Scientist: How does a small helical binder grip a surface where greasy side chains lie among serines, arginines and exposed backbone? It has to cover the nonpolar parts without leaving polar groups stranded. The target is the cell wall protein PhiA from Pleosporales.

Target sequence: MQFTTAFIASAAALTASALPQTTPIATGQGFGVITIRSGSEIQNSGVQAARSSLLVNAKSQNASCDAESNFATFYINEEKELHLWESKTSYRPQTVFVDRSGMGQGLIGYTTGVQPLPRNGENKGWEIVNGELKFKGTGLQACPGSIDGAWSLWLQGLDKPGWNENCTSVIASAIKTDSPIGCWYTE

Starting binder: QVRYEDLTPEQREIFPDFYQLFRIILRRFGIKRKAGARRLFKKYIEAASEDDRIILDAVEREFLKLKPN

Backbone model:
């Protein structure tokens, strides 16, 4: 067990310490989301919620938050619904939906309070798979051209959802937080 | 042009769902002016089924406050 054993032990230690660990996210646990797409301007960008939409690179959410925050915090409940983490002082339930119909074209939005789902909206089927946020096994894409140069999030499937140009697939990487900040996001 | 009052009861139940969808879309793109909204409505109306076009025409009228011709 000479220097080859020390090399094997070093390789084992490197393997054990170099392996990335996905952070498991339990039902009801808060998480943020970052978009991963190397070479894009949205690489490692925090997901935001504003105007009943999920956005990245918006200047401000203009949300009413329990503490200063410019990023959205989510949780997934037992029914596989994706919720925005509610403000304690301005409580309004806000539930994320997808519209996969020919009209919605993979639109992702959220309802606030007693607002009904859109006719073809679906709000159940959200999951985190190997650290990636998906809807019924489908990942997300991002499209430029929202307000002030922000990008909007859409479900993957169409090349030009909502007739957006220059959309790109992203990994919506879920990042656990033990200190979620609740907000009432704009509608 | 189709008004909300011209819709059947079944179509009126769908009207708010399309209204909400377009409100989200217009706000997402920052569309504040009639010309931009009209261009977007044209794309959606052309892509819709014939049954949905009737409802969408009423939604467009309400969103844009167009006067009857």
């Amino acid at each position: 067990m000479q220097f080859t054993t020390a090399f094997i032990a070093s390789a084992a230690a490197l393997t054990a310490s170099a392996l990335p660990q996905t952070t498991p996210i339990a039902t009801g646990q808060g998480f943020g989301v970052i978009t991963i797409r190397s070479g894009s301007e949205i690489q490692n960008s925090g997901v935001q919620a504003a105007r009943s939409s999920l956005l990245v690179n918006a200047k401000s959410q203009n949300a009413s938050c329990d503490a200063e925050s410019n990023f959205a915090t989510f949780y997934i409940n037992e029914e596989k619904e994706l919720h925005l983490w509610e403000s304690k002082t301005s409580y309004r339930p806000q539930t994320v939906f997808v519209d996969r119909s020919g009209m919605g074209q993979g639109l992702i939005g959220y309802t606030t309070g007693v607002q009904p789902l859109p006719r073809n909206g679906e709000n159940k089927g959200w999951e985190i798979v190997n650290g990636e946020l998906k809807f019924k096994g489908t990942g997300l894409q991002a499209c430029p051209g929202s307000i002030d140069g922000a990008w909007s999030l859409w479900l993957q499937g169409l090349d030009k959802p909502g007739w957006n140009e220059n959309c790109t697939s992203v990994i919506a990487s879920a990042i656990k937080t033990d200190s979620p900040i609740g907000c009432w996001y704009t509608e | 042009q189709v008004r909300y009052e011209d819709l059947t009861p079944e179509q009126r139940e769908i009207f708010p769902d399309f209204y909400q969808l377009f409100r989200i879309i217009l706000r997402r793109f920052g569309i504040k002016r009639k010309a931009g909204a009209r261009r977007l409505f044209k794309k959606y109306i052309e892509a819709a089924s014939e049954d949905d076009r009737i409802i969408l025409d009423a939604v467009e009228r309400e969103f844009l406050k167009l006067k009857p011709n």

Colleague: Every structure and binding effect we discuss is computed, and none is measured. Each mutant is built on the best design so far, the reference, and compared with it.

Scientist: The binder's Ile24, in helix 1, rests on the target's Ser52 and Phe97. What does I24L do?

Colleague: The mutant is predicted to bind more weakly. Leucine keeps Phe97 but loses Ser52, so the position of the side chain's branch probably matters.

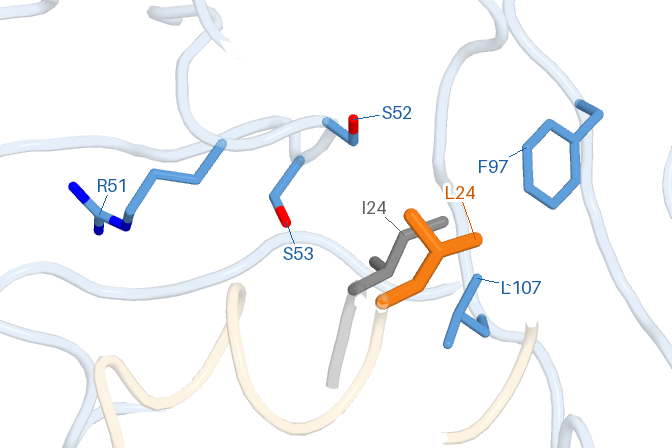
I24L near the target's Ser52 and Phe97, with the old side chain gray, the new one orange and target residues blue. Only one of the repeated predictions is pictured each time, with dashes for its possible hydrogen bonds; only those that persist from model to model count as bonds in the text.

Scientist: Leu56, in the binder's helix 3, touches the target's Met103. And L56W?

Colleague: Predicted affinity is lower. No reliable pose emerges, so crowding by the larger ring is only a guess.

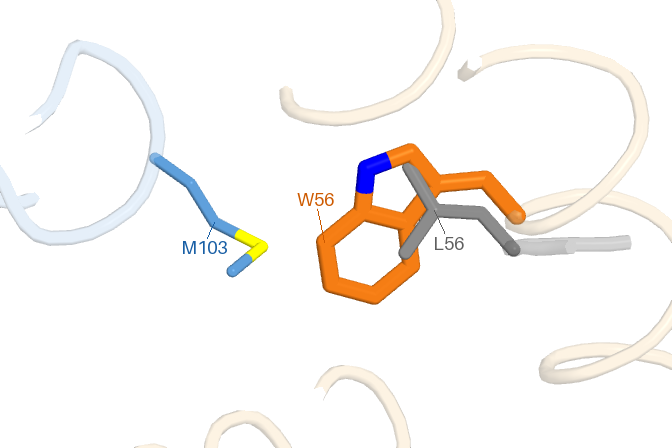
L56W beside the target's Met103.

Scientist: D17S/I24E changes the binder's Asp17, which lies against the target's Arg119, along with Ile24.

Colleague: That pair is predicted to bind far more weakly, and its placement is uncertain. Burying a charge against the target's Phe97 could be costly, but this mutant cannot separate the substitutions.

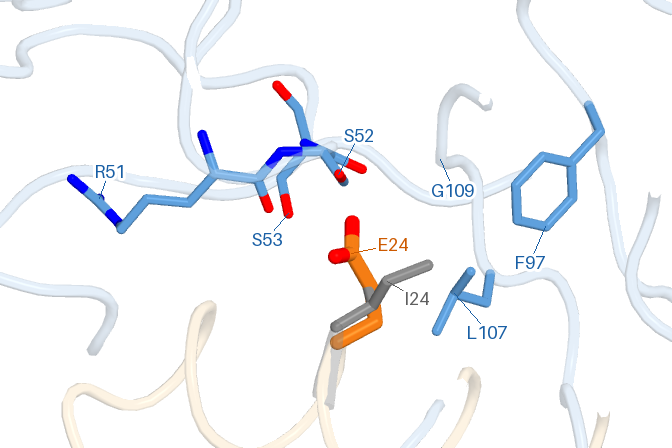
I24E laid onto the reference's pose, near the target's Ser52, Phe97 and Leu107.

Scientist: The binder's Arg28 packs against the target's Ser53, Leu107 and Ser152. It hydrogen-bonds to Ser53 and the Ile108 backbone, and through its own backbone to Ser146. What about R28V?

Colleague: Affinity is predicted to drop. Valine still touches Ser53 and Leu107, but those hydrogen bonds vanish. New contacts elsewhere, including the binder's Gln20 with the target's Pro116, apparently don't compensate.

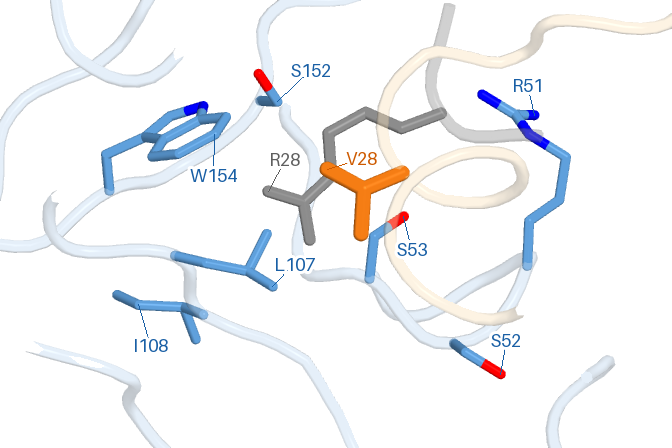
R28V among the target's Ser53, Leu107, Ile108 and Ser152.

Scientist: The binder's Phe18 and Tyr44 both meet the target's Met103, and Tyr44, from helix 2, also meets Trp163. How does F18Y/Y44T fare?

Colleague: It is predicted to bind more weakly. Tyr18 stays on Met103, while Thr44 only grazes Met103 and Trp163. That points toward position 44, without isolating it.

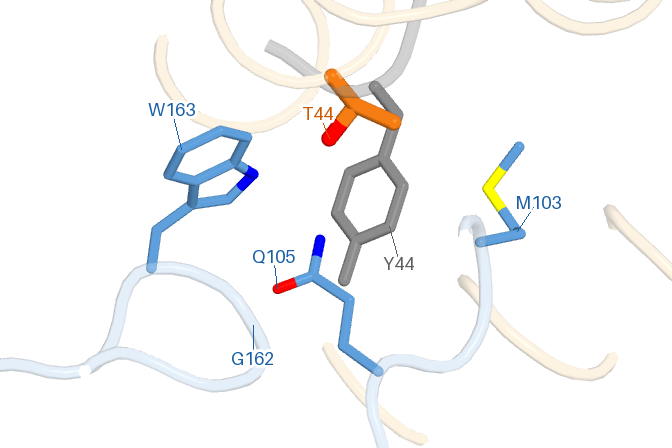
Y44T near the target's Met103 and Trp163.

Scientist: R23I replaces a binder arginine that hydrogen-bonds to the backbone of the target's Glu187.

Colleague: Predicted affinity falls. Isoleucine finds no lasting partner, and the binder's Arg27 loses its own bond to Glu187 and its packing on the target's Arg51. That end of the interface seems to loosen, although the binder's Asp17 gains a salt bridge.

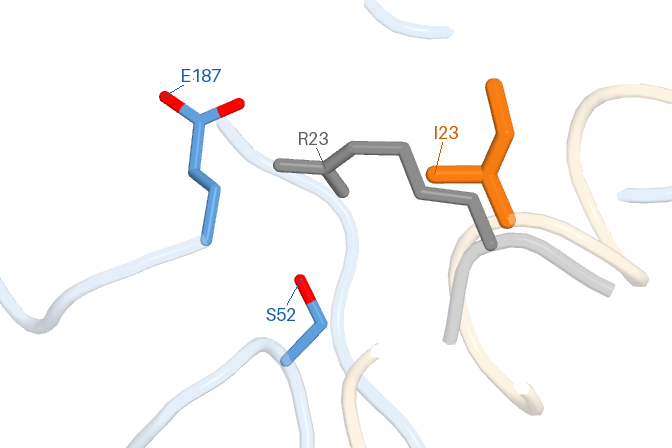
R23I near the target's Ser52 and Glu187.

Scientist: What if R28W puts a ring in place of the arginine reaching the target's Ser53, Leu107 and Ile108?

Colleague: Weaker binding is predicted. Tryptophan keeps the bonds to the target's Ser53 and Ser146 but misses Leu107 and the Ile108 backbone. Valine misses Ile108 too, suggesting that arginine's long reach to that backbone matters.

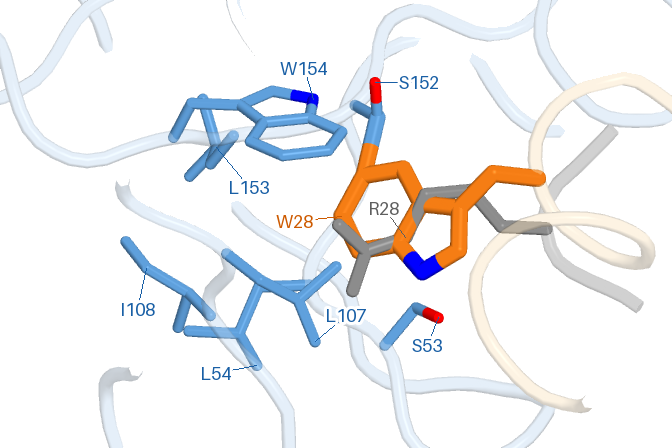
R28W among the target's Ser53, Leu107, Ile108 and Ser152.

Scientist: Y44N alone changes the tyrosine spanning the target's Met103 and Trp163.

Colleague: This mutant has lower predicted affinity. Asparagine touches and hydrogen-bonds to Trp163, but both it and the binder's Phe22 are out of contact with Met103. The new bond apparently cannot replace that packing.

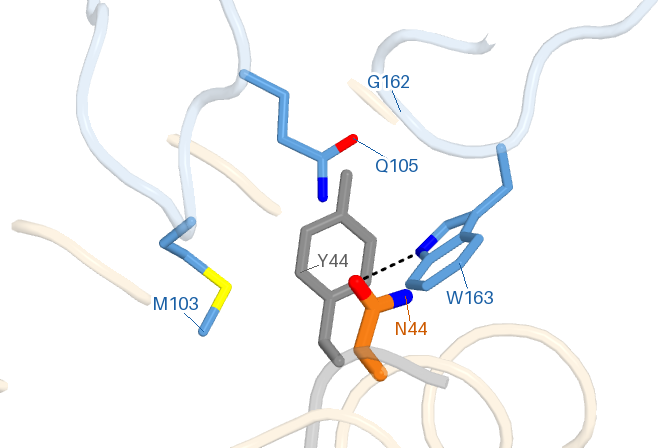
Y44N near the target's Met103 and Trp163.

Scientist: And Y44V, with a small nonpolar group at the same spot?

Colleague: Predicted affinity is much lower, with no dependable pose. Valine may be too short to span those target residues.

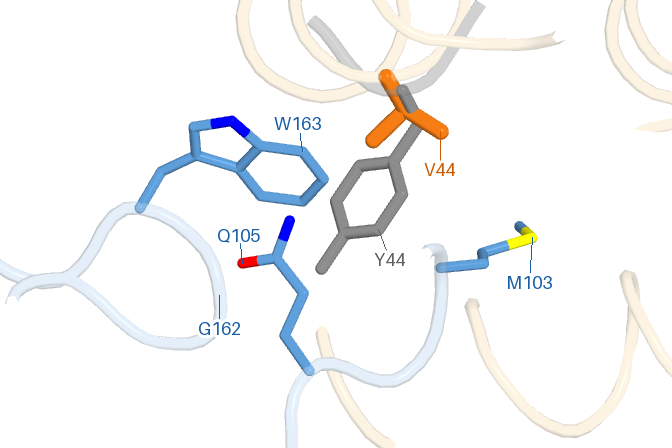
Y44V near the target's Met103 and Trp163.

Scientist: Y44M offers them a longer, flexible chain.

Colleague: It is predicted to bind more weakly than the reference, again without a trustworthy pose. Greasiness alone seems insufficient, and tyrosine's broad, flat ring may be what fits.

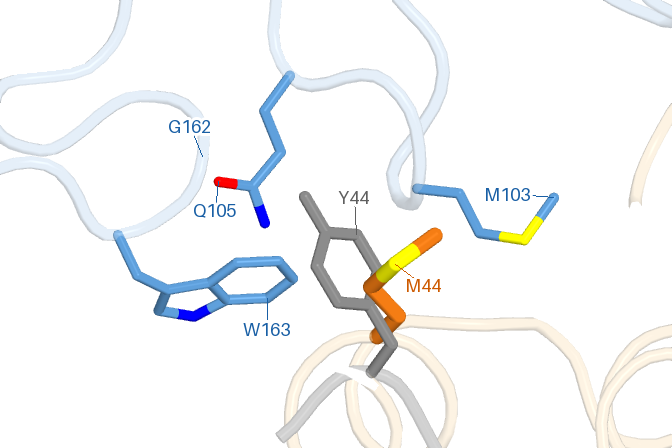
Y44M near the target's Met103 and Trp163.

Scientist: The binder's Arg27 lies against the target's Arg51 and Glu187, bonding to the latter's backbone. What happens with R27F?

Colleague: Predicted affinity is about the same, so the reference stays. Phenylalanine gives up Glu187 but packs against the target's Arg51, Leu55 and Ile147, perhaps an even trade.

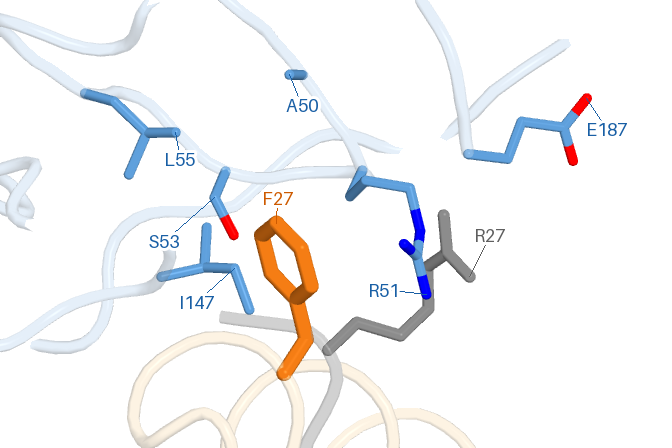
R27F among the target's Arg51, Leu55, Ile147 and Glu187.

Scientist: F22M/K43N changes the binder's Phe22, on the target's Met103, and Lys43, on its Trp163.

Colleague: The pair is predicted to bind far more tightly and becomes the reference. Asn43 still touches Trp163, while Met22 has no steady partner in this prediction. The binder's Leu21 shifts from the target's Leu107 to Phe97 and Pro118. The helix may sit better, but the contacts don't clearly explain the gain, and neither substitution can be credited alone.

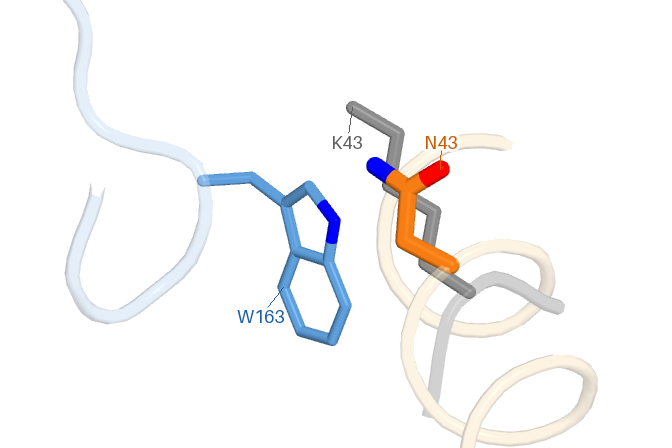
K43N beside the target's Trp163.

Scientist: In this reference, the binder's Arg27 still bonds to the target's Glu187. It also packs against Arg51 and bonds to it through the backbone, with the like charges close together. What about R27H?

Colleague: The prediction is weaker binding. Histidine packs against and hydrogen-bonds to Arg51 but loses Glu187. Unlike phenylalanine, it seems to find no extra nonpolar packing in return.

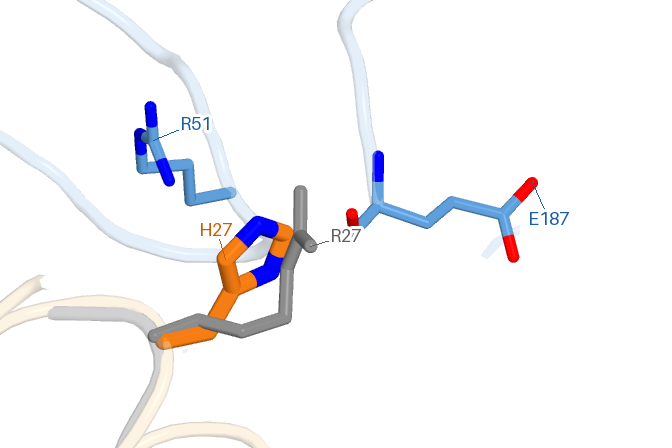
R27H near the target's Arg51 and Glu187.

Scientist: F18S/Q20V replaces the binder's Phe18, on the target's Met103, and Gln20, which skims the target's Thr111, Pro116 and Pro118.

Colleague: Predicted affinity drops sharply. Ser18 hardly reaches Met103, and Val20 makes no stable contact. Losing the ring is a plausible cause, though the substitutions are not separated.

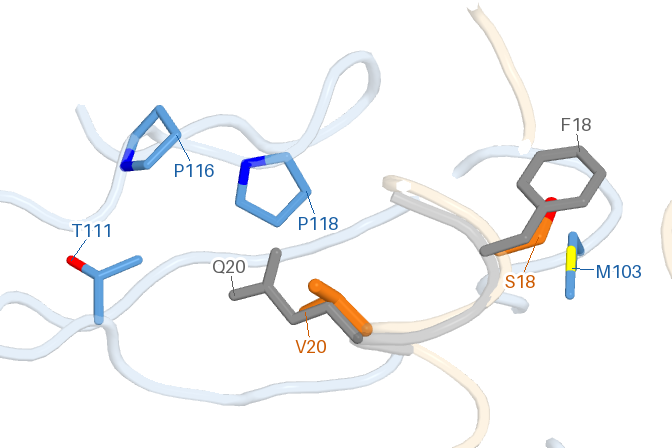
F18S/Q20V near the target's Met103, Thr111, Pro116 and Pro118.

Scientist: The binder's Phe29 rests against the target's Asn164. What does F29R do?

Colleague: It is predicted to bind more tightly, and the new reference carries it along with F22M/K43N. Arginine hydrogen-bonds to the target's Asn164 and the backbone of Gly162 and Trp163. This loop probably suits a hydrogen-bond donor better than a nonpolar ring.

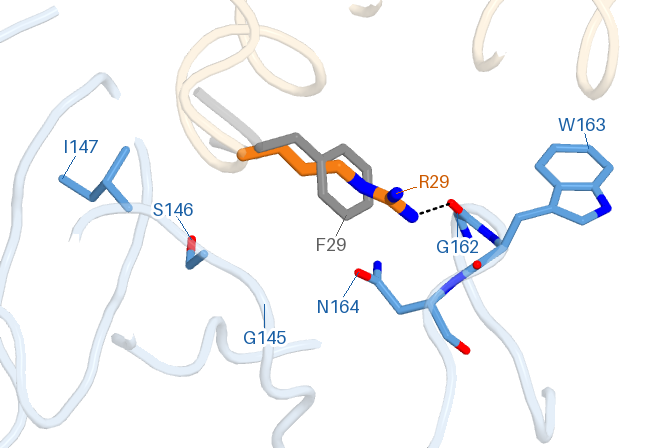
F29R beside the target's Gly162, Trp163 and Asn164.

Scientist: With that in place, how does Y44Q change the tyrosine's hold on the target's Met103 and Trp163?

Colleague: Much weaker binding is predicted. Glutamine only brushes the target's Met103, Gly162 and Trp163, again suggesting a need for the ring.

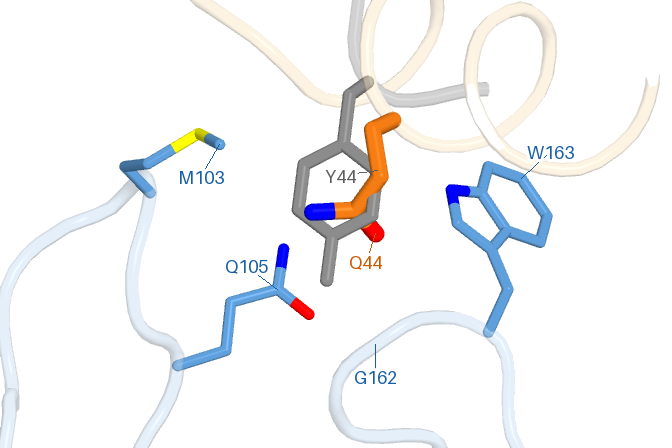
Y44Q near the target's Met103, Gly162 and Trp163.

Scientist: The binder's Asp17 now touches the target's Pro118 and Arg119 and bonds to the Arg119 backbone. And D17E?

Colleague: Predicted affinity is essentially unchanged, and the reference stands. Glutamate keeps the packing and swaps the backbone bond for a salt bridge with Arg119, which may be worth no more.

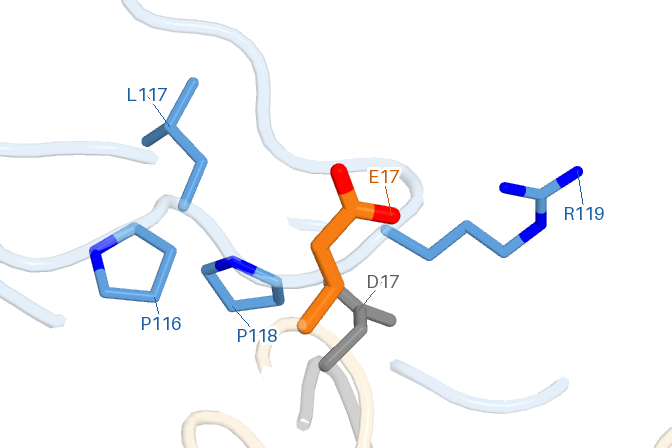
D17E beside the target's Pro118 and Arg119.

Scientist: D17S removes the charge beside those same target residues.

Colleague: It is predicted to bind about as tightly, so Asp17 stays. Serine preserves the packing and the backbone bond, so the charge appears dispensable. That suggests I24E drove the loss in D17S/I24E, although the reference has changed since.

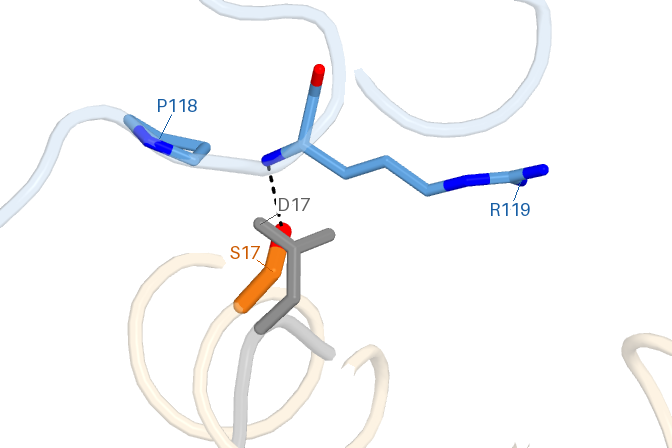
D17S beside the target's Pro118 and Arg119.

Scientist: Which design comes out best overall?

Colleague: The one carrying F22M/K43N/F29R. It is predicted to bind far more tightly than the starting binder, with a confidently modelled interface in which Met22 does touch the target's Met103.

Final binder: QVRYEDLTPEQREIFPDFYQLMRIILRRRGIKRKAGARRLFKNYIEAASEDDRIILDAVEREFLKLKPN

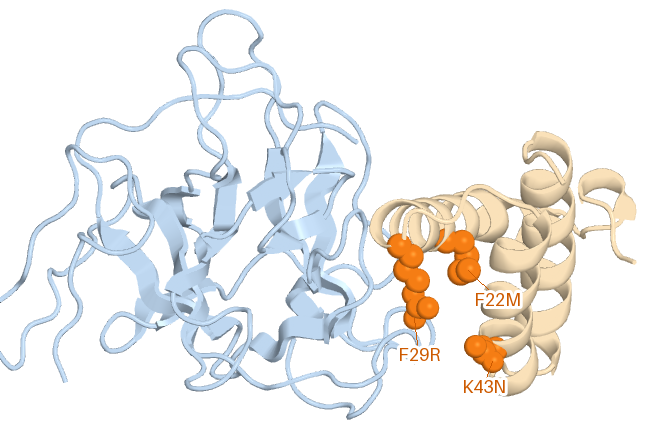
The final complex, with the target pale blue, the binder pale orange and side chains that differ from the start as orange spheres.

Scientist: So what does this target want from a binder?

Colleague: The predictions favor nonpolar cover for the target's Met103, from the binder's Phe18, Leu21, Met22 and Leu56, with Tyr44 bridging to the target's Trp163. They favor the binder's Ile24 on the target's Phe97, and they prefer Met22 and Asn43 as a pair.

Around that core, they favor arginines at binder positions 23, 28 and 29, bonding to the target's backbone at Glu187, Ile108 and the Gly162 loop, respectively. Binder position 17 accepts aspartate, glutamate or serine, and position 27 tolerates phenylalanine as well as arginine. The changes to avoid are a nonaromatic residue at 44, tryptophan at 56, histidine at 27, leucine at 24 and, less certainly, a negative charge at 24 or a small side chain at 18.